# A minibinder against an SMI1/KNR4 family protein

The starting design was an 81-residue helical minibinder set against an SMI1/KNR4 family protein from Gimesia fumaroli. Every structure and every change in binding described here came from computation, and none was measured.

Target sequence: MTPYYKSMQKSVTRLIEQLNQYQKDSSILEVKEEWLAEIENKYPRMPEDLKELYLTLGYGSIASSSYMIHIPTEPDEIYDEETAKGLEGILIVGDDFSGTCEAYNAKQGWLFGTIGSHGQFEEYGPEVPGLVHFLIDWFVEDK

Starting binder: SEEERKKQVEEIRELFSEIREVAERIKEFGLEDYVEKIDGNLEEDKALAEDEDYPLEELINMLKVMLRLAKRHLRDLEANQ

Computed backbone of the complex, before any changes:
């Protein structure tokens, strides 16, 4: 086992341990490996920590309904046709119930960012490289 | 225009109603904090709709996203009963 691999597992483990403290009003559903395989077939090199989060936790509402984790979702399921055309390859992975979403640009290195009220994707900086780190900042640091 | 803004406000009102209906269905699964979160977000959105400087097109887009995501959540909850 290399330090690199061990560090990745620690991030997901740390997040899951923190989320277990918020059992009220959560609805976590199982993610099947075949769903992730289909996504990665279309968009190769899905981040390993993201796959580990799905396969160890799942998806759905978490932390007393303060956030929703989505299976990576094509934009045309969430945005109107015109907006979705500008978001091709941007896969939605979560939202805070405000109409703002977190997403990865799966066509460009799986860069992590947000889709705001204007319906355009904006990258987060390198300090927030993915959904796991985003959620750690949200729930772990507020404790 | 004034006529366009009136149509936008009407669309916003309809979206509010639809989002609340879906949230009430989700509440039946025991997710009361979800409904409270939605209500708070809608109160903030109501304030934005009353702000003449805020672009209502962006608010409508946000509300449509909220509605589609809420419907998806409800569908998942119903499928896993």
């Amino acid at each position: 086992m290399t330090p690199y691999y061990k560090s990745m597992q620690k991030s997901v483990t740390r997040l899951i341990e923190q989320l277990n403290q918020y059992q009220k009003d959560s609805s976590i559903l199982e993610v099947k490996e075949e769903w992730l395989a289909e996504i990665e077939n279309k968009y190769p090199r899905m981040p390993e920590d993201l796959k580990e989060l799905y396969l160890t936790l799942g998806y759905g509402s978490i932390a007393s309904s303060s956030y929703m984790i989505h299976i990576p979702t094509e934009p045309d399921e969430i945005y109107d046709e015109e907006t979705a055309k500008g978001l091709e390859g941007i896969l939605i992975v979560g939202d805070d119930f405000s109409g703002t979403c977190e997403a990865y640009n799966a066509k460009q290195g799986w860069l992590f960012g947000t889709i705001g009220s204007h319906g355009q994707f904006e990258e987060y900086g390198p300090e927030v490289p993915g959904l796991v780190h985003f959620l750690i900042d949200w729930f772990v640091e507020d404790k | 225009s004034e006529e366009e803004r009136k149509k936008q406000v009407e669309e916003i009102r309809e979206l509010f109603s639809e989002i609340r209906e879906v949230a009430e269905r989700i509440k039946e699964f025991g997710l009361e904090d979800y409904v409270e979160k939605i209500d708070g977000n809608l109160e903030e959105d109501k304030a934005l709709a009353e702000d003449e400087d805020y672009p209502l097109e962006e608010l409508i887009n946000m509300l449509k996203v909220m509605l589609r995501l809420a419907k998806r959540h409800l569908r998942d909850l119903e499928a896993n009963q």

The binder's third helix ran along the target, from Glu58 beside the target's Ser117 and His118 to Asp76 and Asn80 beside its Leu29. In between, the binder's Val65, Arg68 and Leu69 gathered around the target's Ile78. The second helix set Tyr34, Lys37 and Asn41 against the target's Phe97, while the binder's Leu31 and Asp33 lay by the target's Ser27 and Asp25, respectively.

Each step edited the parent sequence, meaning the best design up to that point, and was compared with it.

## The middle of the third helix

Step 1 was K37Q/V65L, and the predicted call was far worse. Gln37 still touched the target's Phe97, as lysine had. Leu65 kept valine's contacts with the target's Ile78, Tyr79 and Gly99 and reached Cys101 too, but the binder's Glu58 and Met62 came away from the target's Ser117. The longer leucine may have propped the helix off the surface, although the lost lysine charge could also have mattered. Both edits were dropped.

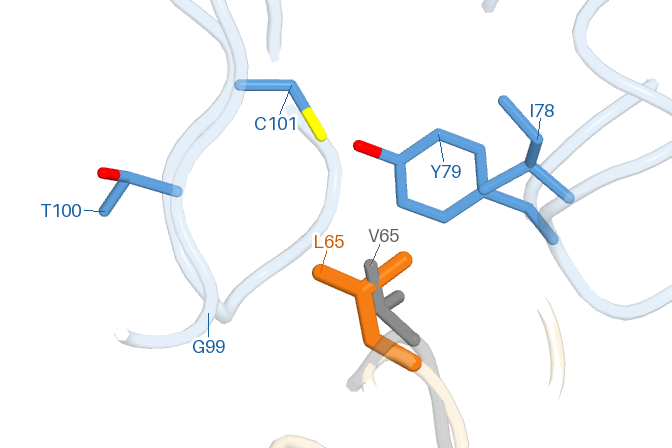
V65L near the target's Ile78, Tyr79, Gly99 and Cys101, with the old side chain gray, the new one orange and target residues blue. Here and below, any dashes link polar atoms that lie close in one sampled model; the text goes by what most predictions agree on, which may be fewer bonds.

For step 2, N61R/R68K, the computed binding verdict was an improvement. Asn61 had only grazed the target's Ser117, whereas Arg61 hydrogen-bonded to the backbone of Ser117 and His118 and lay against His118. Lys68 gave up arginine's hydrogen bonds to the backbone of the target's Ile78 and Tyr79. The gain therefore seemed to come from Arg61, whose long side chain could carry donors to exposed carbonyls, though neither edit was tested alone. Both entered the parent sequence.

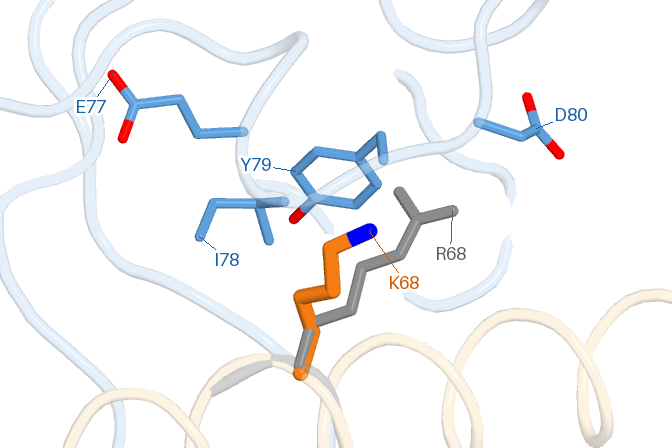
R68K beside the target's Glu77, Ile78, Tyr79 and Asp80.

## The edges near the target's Asp25 and Ser117

With L31F/E58I in step 3, affinity was predicted to decrease. In the binder's loop, Leu31 had been resting on the target's Asp25 and Ser26, and Phe31 touched Asp25 and Ser27 instead. Ile58 could not make glutamate's hydrogen bond to the target's Ser117 and also lost His118. Both edits put strongly hydrophobic groups on polar surface, a plausible cost, and neither was kept.

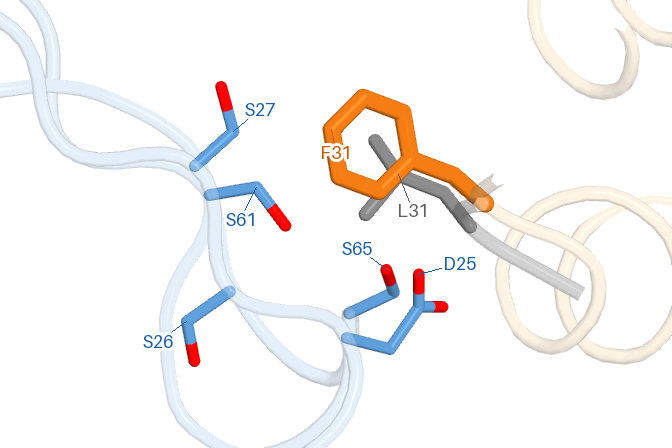
L31F near the target's Asp25, Ser26 and Ser27.

In step 4, D33F/E58D yielded a binder predicted to match the parent sequence, which was retained. Phe33 removed a negative charge from beside the target's Asp25, kept the backbone hydrogen bond to it and added contact with Lys24. Asp58 lost the same interactions with the target's Ser117 and His118 as Ile58 had. Either the edits offset each other, or those interactions counted for little.

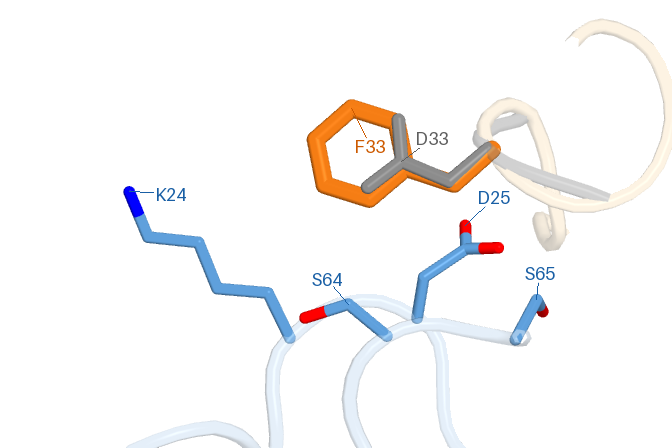
D33F beside the target's Lys24, Asp25 and Ser64.

Step 5 altered the binder by L31Q/D76A, and its modelled grip loosened. Gln31 traded leucine's contacts for a hydrogen bond to the target's Ser27, while position 76 went from touching the target's Leu29 to touching Tyr59. A new hydrogen bond at an exposed edge often gains little, because it replaces one to water. The contacts did not show which edit caused the loss, and both were discarded.

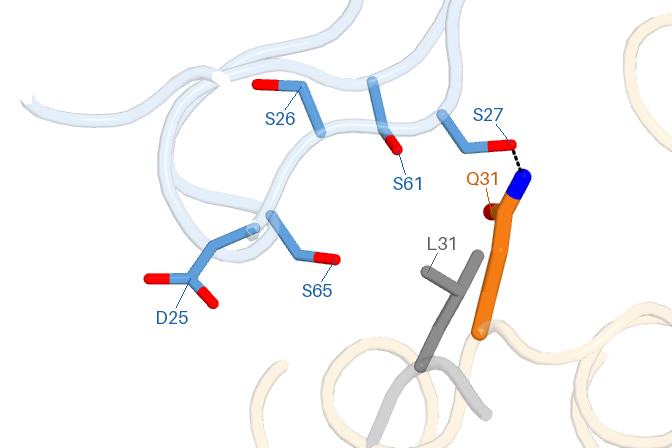
L31Q near the target's Asp25, Ser26 and Ser27.

## Along the third helix and its neighbouring loop

The D33S/L69A variant of step 6 kept the predicted strength of the parent sequence without replacing it. Ser33 exchanged charge repulsion with the target's Asp25 for a side-chain hydrogen bond. Ala69 only brushed the target's Ile78 and Asp95, where leucine had made firm contact. Relief at one site may have paid for lost packing at the other, so this did not establish that Leu69 was dispensable.

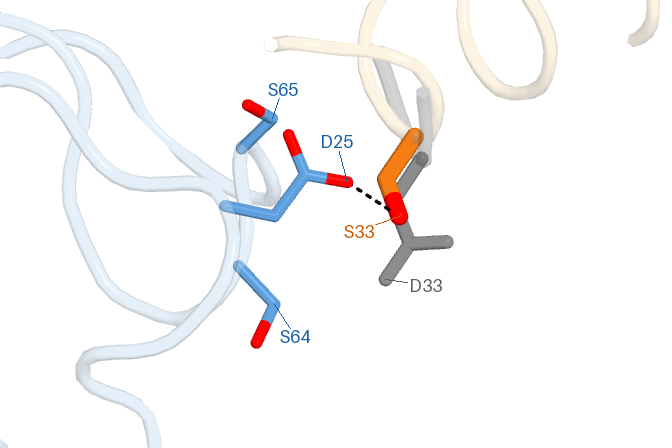
D33S beside the target's Asp25, Ser64 and Ser65.

Step 7, M62Q/D76E, drew a computed call of no difference. Gln62 covered the target's Gly99 and Ser117 as methionine had and added a hydrogen bond to the backbone of Ser98. Glu76 touched the target's Tyr59 in place of Leu29. Similar reach at position 62 and unchanged charge at 76 may explain the tolerance. The parent sequence stood.

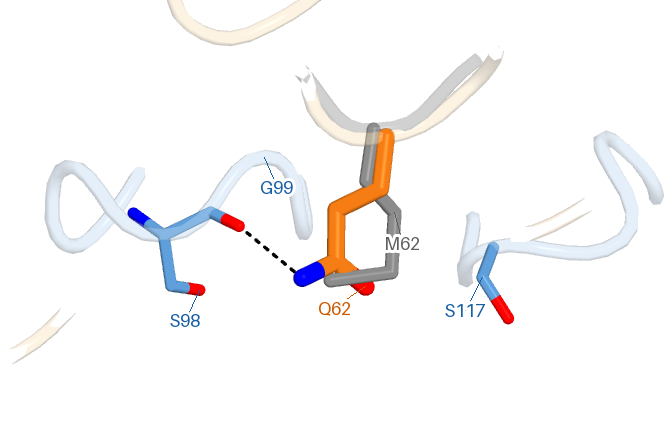
M62Q against the target's Ser98, Gly99 and Ser117.

The verdict on L31F/Y54A in step 8 was that predicted binding worsened. Phe31 left the target's Asp25 and Ser26 for Ser27, and Ala54 lost tyrosine's faint contact with the target's Ser117. Phenylalanine at position 31 had now accompanied a loss with different partner edits, which suggested a poor fit, although Tyr54 might also have supported the binder's own fold. Neither edit went forward.

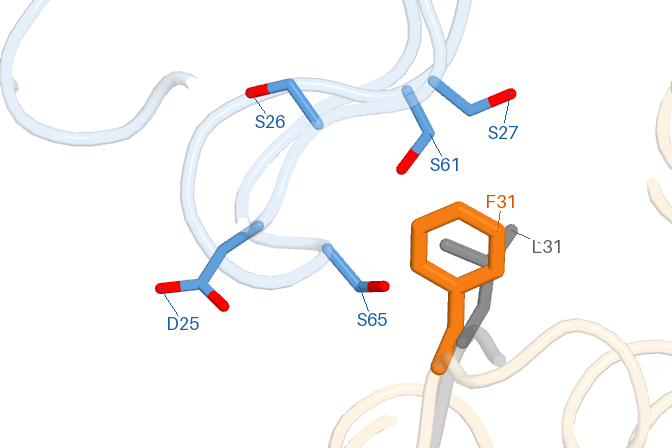
L31F with the target's Ser26, Ser27 and Ser65.

Given R72Q/L77G in step 9, affinity was expected to fall sharply. Arg72 had formed a salt bridge with the target's Glu77 and a hydrogen bond to Thr73, and the shorter, neutral Gln72 made neither. The binder's Leu77 had scarcely reached the target's Ser27, but glycine there could have destabilized the helix and its packing within the binder. Either change could account for the drop, and both were rejected.

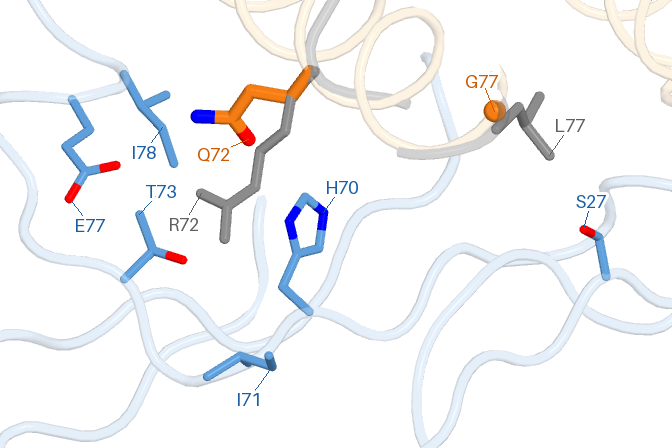
R72Q/L77G with the target's Ser27, Thr73, Glu77 and Ile78.

## Around the target's Phe97 and Ile78

Applied in step 10, Y34N/N80Q gave a binder computed to be equivalent to the parent sequence, and it was not adopted. Asn34 preserved tyrosine's contacts with the target's Ser65 and Phe97 and hydrogen-bonded to Ser61, while the binder's Ile38 also came against Phe97. Gln80 stayed on the target's Leu29 as asparagine had. An aromatic ring at position 34 appeared optional, perhaps because neighbours could help cover Phe97.

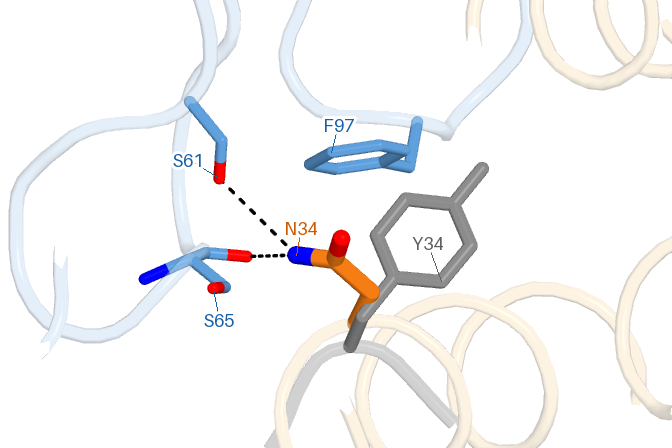
Y34N beside the target's Ser61, Ser65 and Phe97.

In step 11 the binder received E32I/V65E, and its predicted hold weakened greatly. Glu32 had hardly touched the target's Asp25, and Ile32 made no lasting contact. Glu65, like the earlier leucine, extended past the target's Ile78, Tyr79 and Gly99 to Cys101. Burying a carboxylate there was probably costly, but the feature shared by both replacements was length, suggesting room only for a compact side chain. Both edits were set aside.

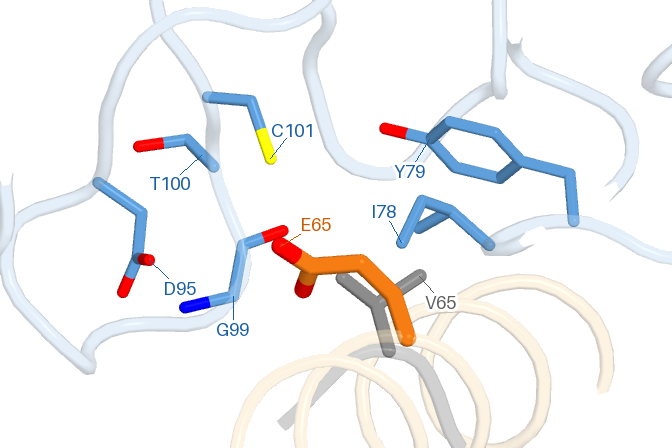
V65E among the target's Ile78, Tyr79, Asp95, Gly99 and Cys101.

## The target's Ser117 loop and the second helix

The interaction made by R61Q/D76N in step 12 lost much of its predicted strength. Gln61 gave up arginine's hydrogen bonds to the backbone of the target's Ser117 and His118, leaving only glancing contacts near Tyr79 and Asp80. Asn76 shed a charge and touched the target's Tyr59 instead of Leu29. The result supported a role for Arg61, though the edit at 76 may have contributed. The parent sequence was unchanged.

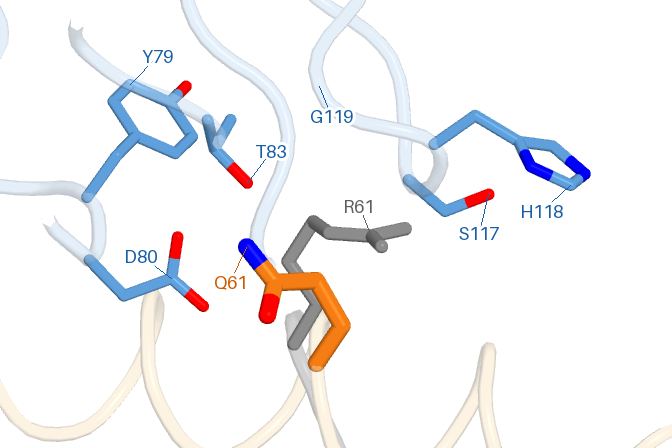
R61Q near the target's Tyr79, Asp80, Ser117 and His118.

For D33M/M66L, step 13, the modelled call was no difference, and neither edit was retained. Met33 kept aspartate's contacts with the target's Asp25 and Ser64 without the repulsion. Leu66 stayed on the target's Phe97 but lost methionine's contact with Ser98. Aromatic, small polar and flexible hydrophobic residues had now all been tolerated at position 33, perhaps because its backbone hydrogen bond survived each change.

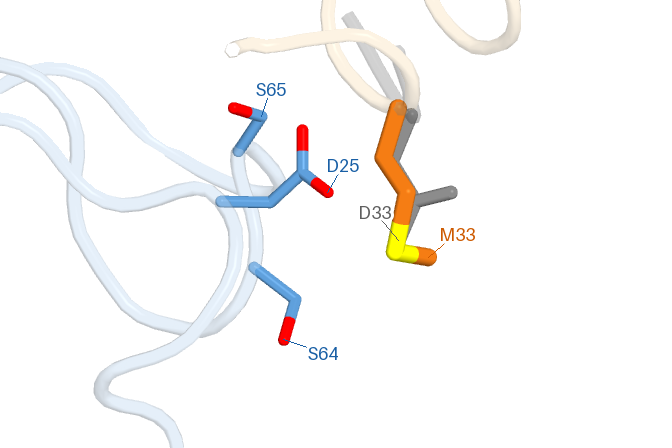
D33M beside the target's Asp25, Ser64 and Ser65.

## The binder's loop and the target's strands

Predicted binding worsened with L31N/R61E in step 14, and both edits were dropped. Asn31 turned from the target's Asp25 and Ser26 to hydrogen-bond with Ser61 and Ser65. Glu61 lost arginine's bonds to the target backbone and brought a negative charge near the target's Asp80. Since the uncharged Gln61 had accompanied a larger loss, the missing arginine interactions offered a more consistent explanation than repulsion alone.

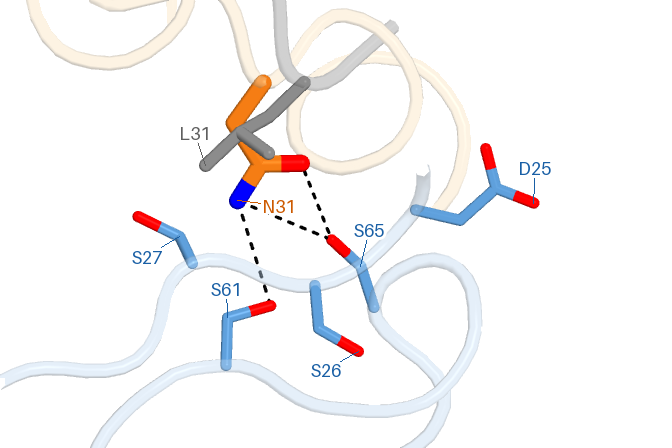
L31N near the target's Asp25, Ser26, Ser61 and Ser65.

With L31H/H73W in step 15, affinity was predicted to increase. His73 had touched only the target's Met68, whereas Trp73 spread across Ser27, Leu29, Tyr59, Gly60 and Met68. The broad indole ring plausibly covered a largely hydrophobic patch that histidine had left open. His31 hydrogen-bonded to the target's Ser27, and the binder's Asp33 moved away from the target's Asp25 to bond with Ser65. Gln31 had made the same Ser27 bond in a weaker design, so tryptophan was the likelier, though unproven, source of the gain. Both edits joined the parent sequence.

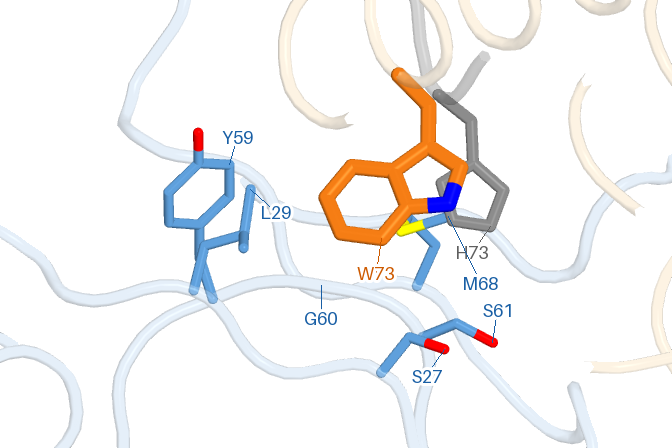
H73W against the target's Ser27, Leu29, Tyr59, Gly60 and Met68.

## The first helix

In step 16, E10A/E21D yielded a binder predicted to equal the parent sequence. Both positions lay on the binder's first helix and had no steady contact with the target before or after, so there was little interface chemistry to change. The edits were not carried forward.

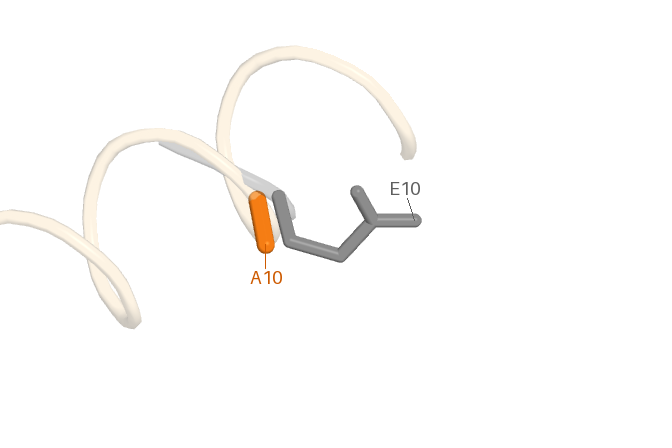
E10A, with no target residue close enough to be drawn.

## What the target wants

The best design carried L31H/N61R/R68K/H73W. It was predicted to bind far better than the starting design, and its interface was modelled with confidence.

Final binder: SEEERKKQVEEIRELFSEIREVAERIKEFGHEDYVEKIDGNLEEDKALAEDEDYPLEELIRMLKVMLKLAKRWLRDLEANQ

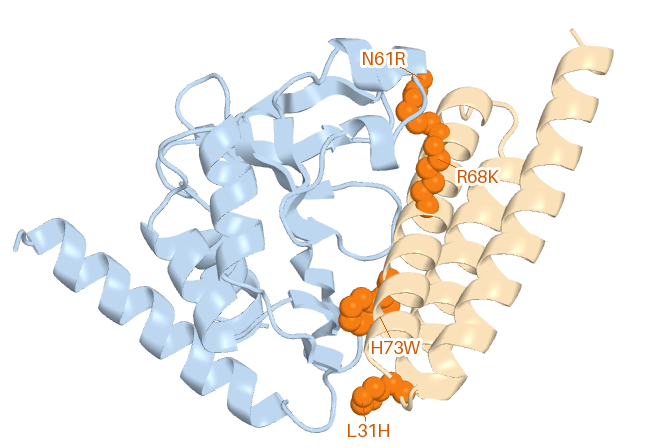
The whole final complex, with the target pale blue, the binder pale orange and side chains differing from the start as orange spheres.

The predictions favored an interface carried by the binder's third helix, with the second helix covering the target's Phe97. They favored a long, positive hydrogen-bond donor at binder position 61 for the backbone around the target's Ser117, a compact hydrophobic valine at 65 against its Ile78 and Tyr79, and a large aromatic ring at 73 over its Leu29, Tyr59 and Met68. Arginine at 72, near the target's Thr73 and Glu77, also seemed worth keeping. All these preferences were inferred from paired edits.

Binder positions 33, 34, 62, 66 and 80 tolerated the replacements tried. At 31, leucine or histidine fared best, and at 76, an acidic residue. The predictions argued against lengthening the side chain at 65, removing the arginines, placing glycine at 77 or putting phenylalanine on the polar edge at 31.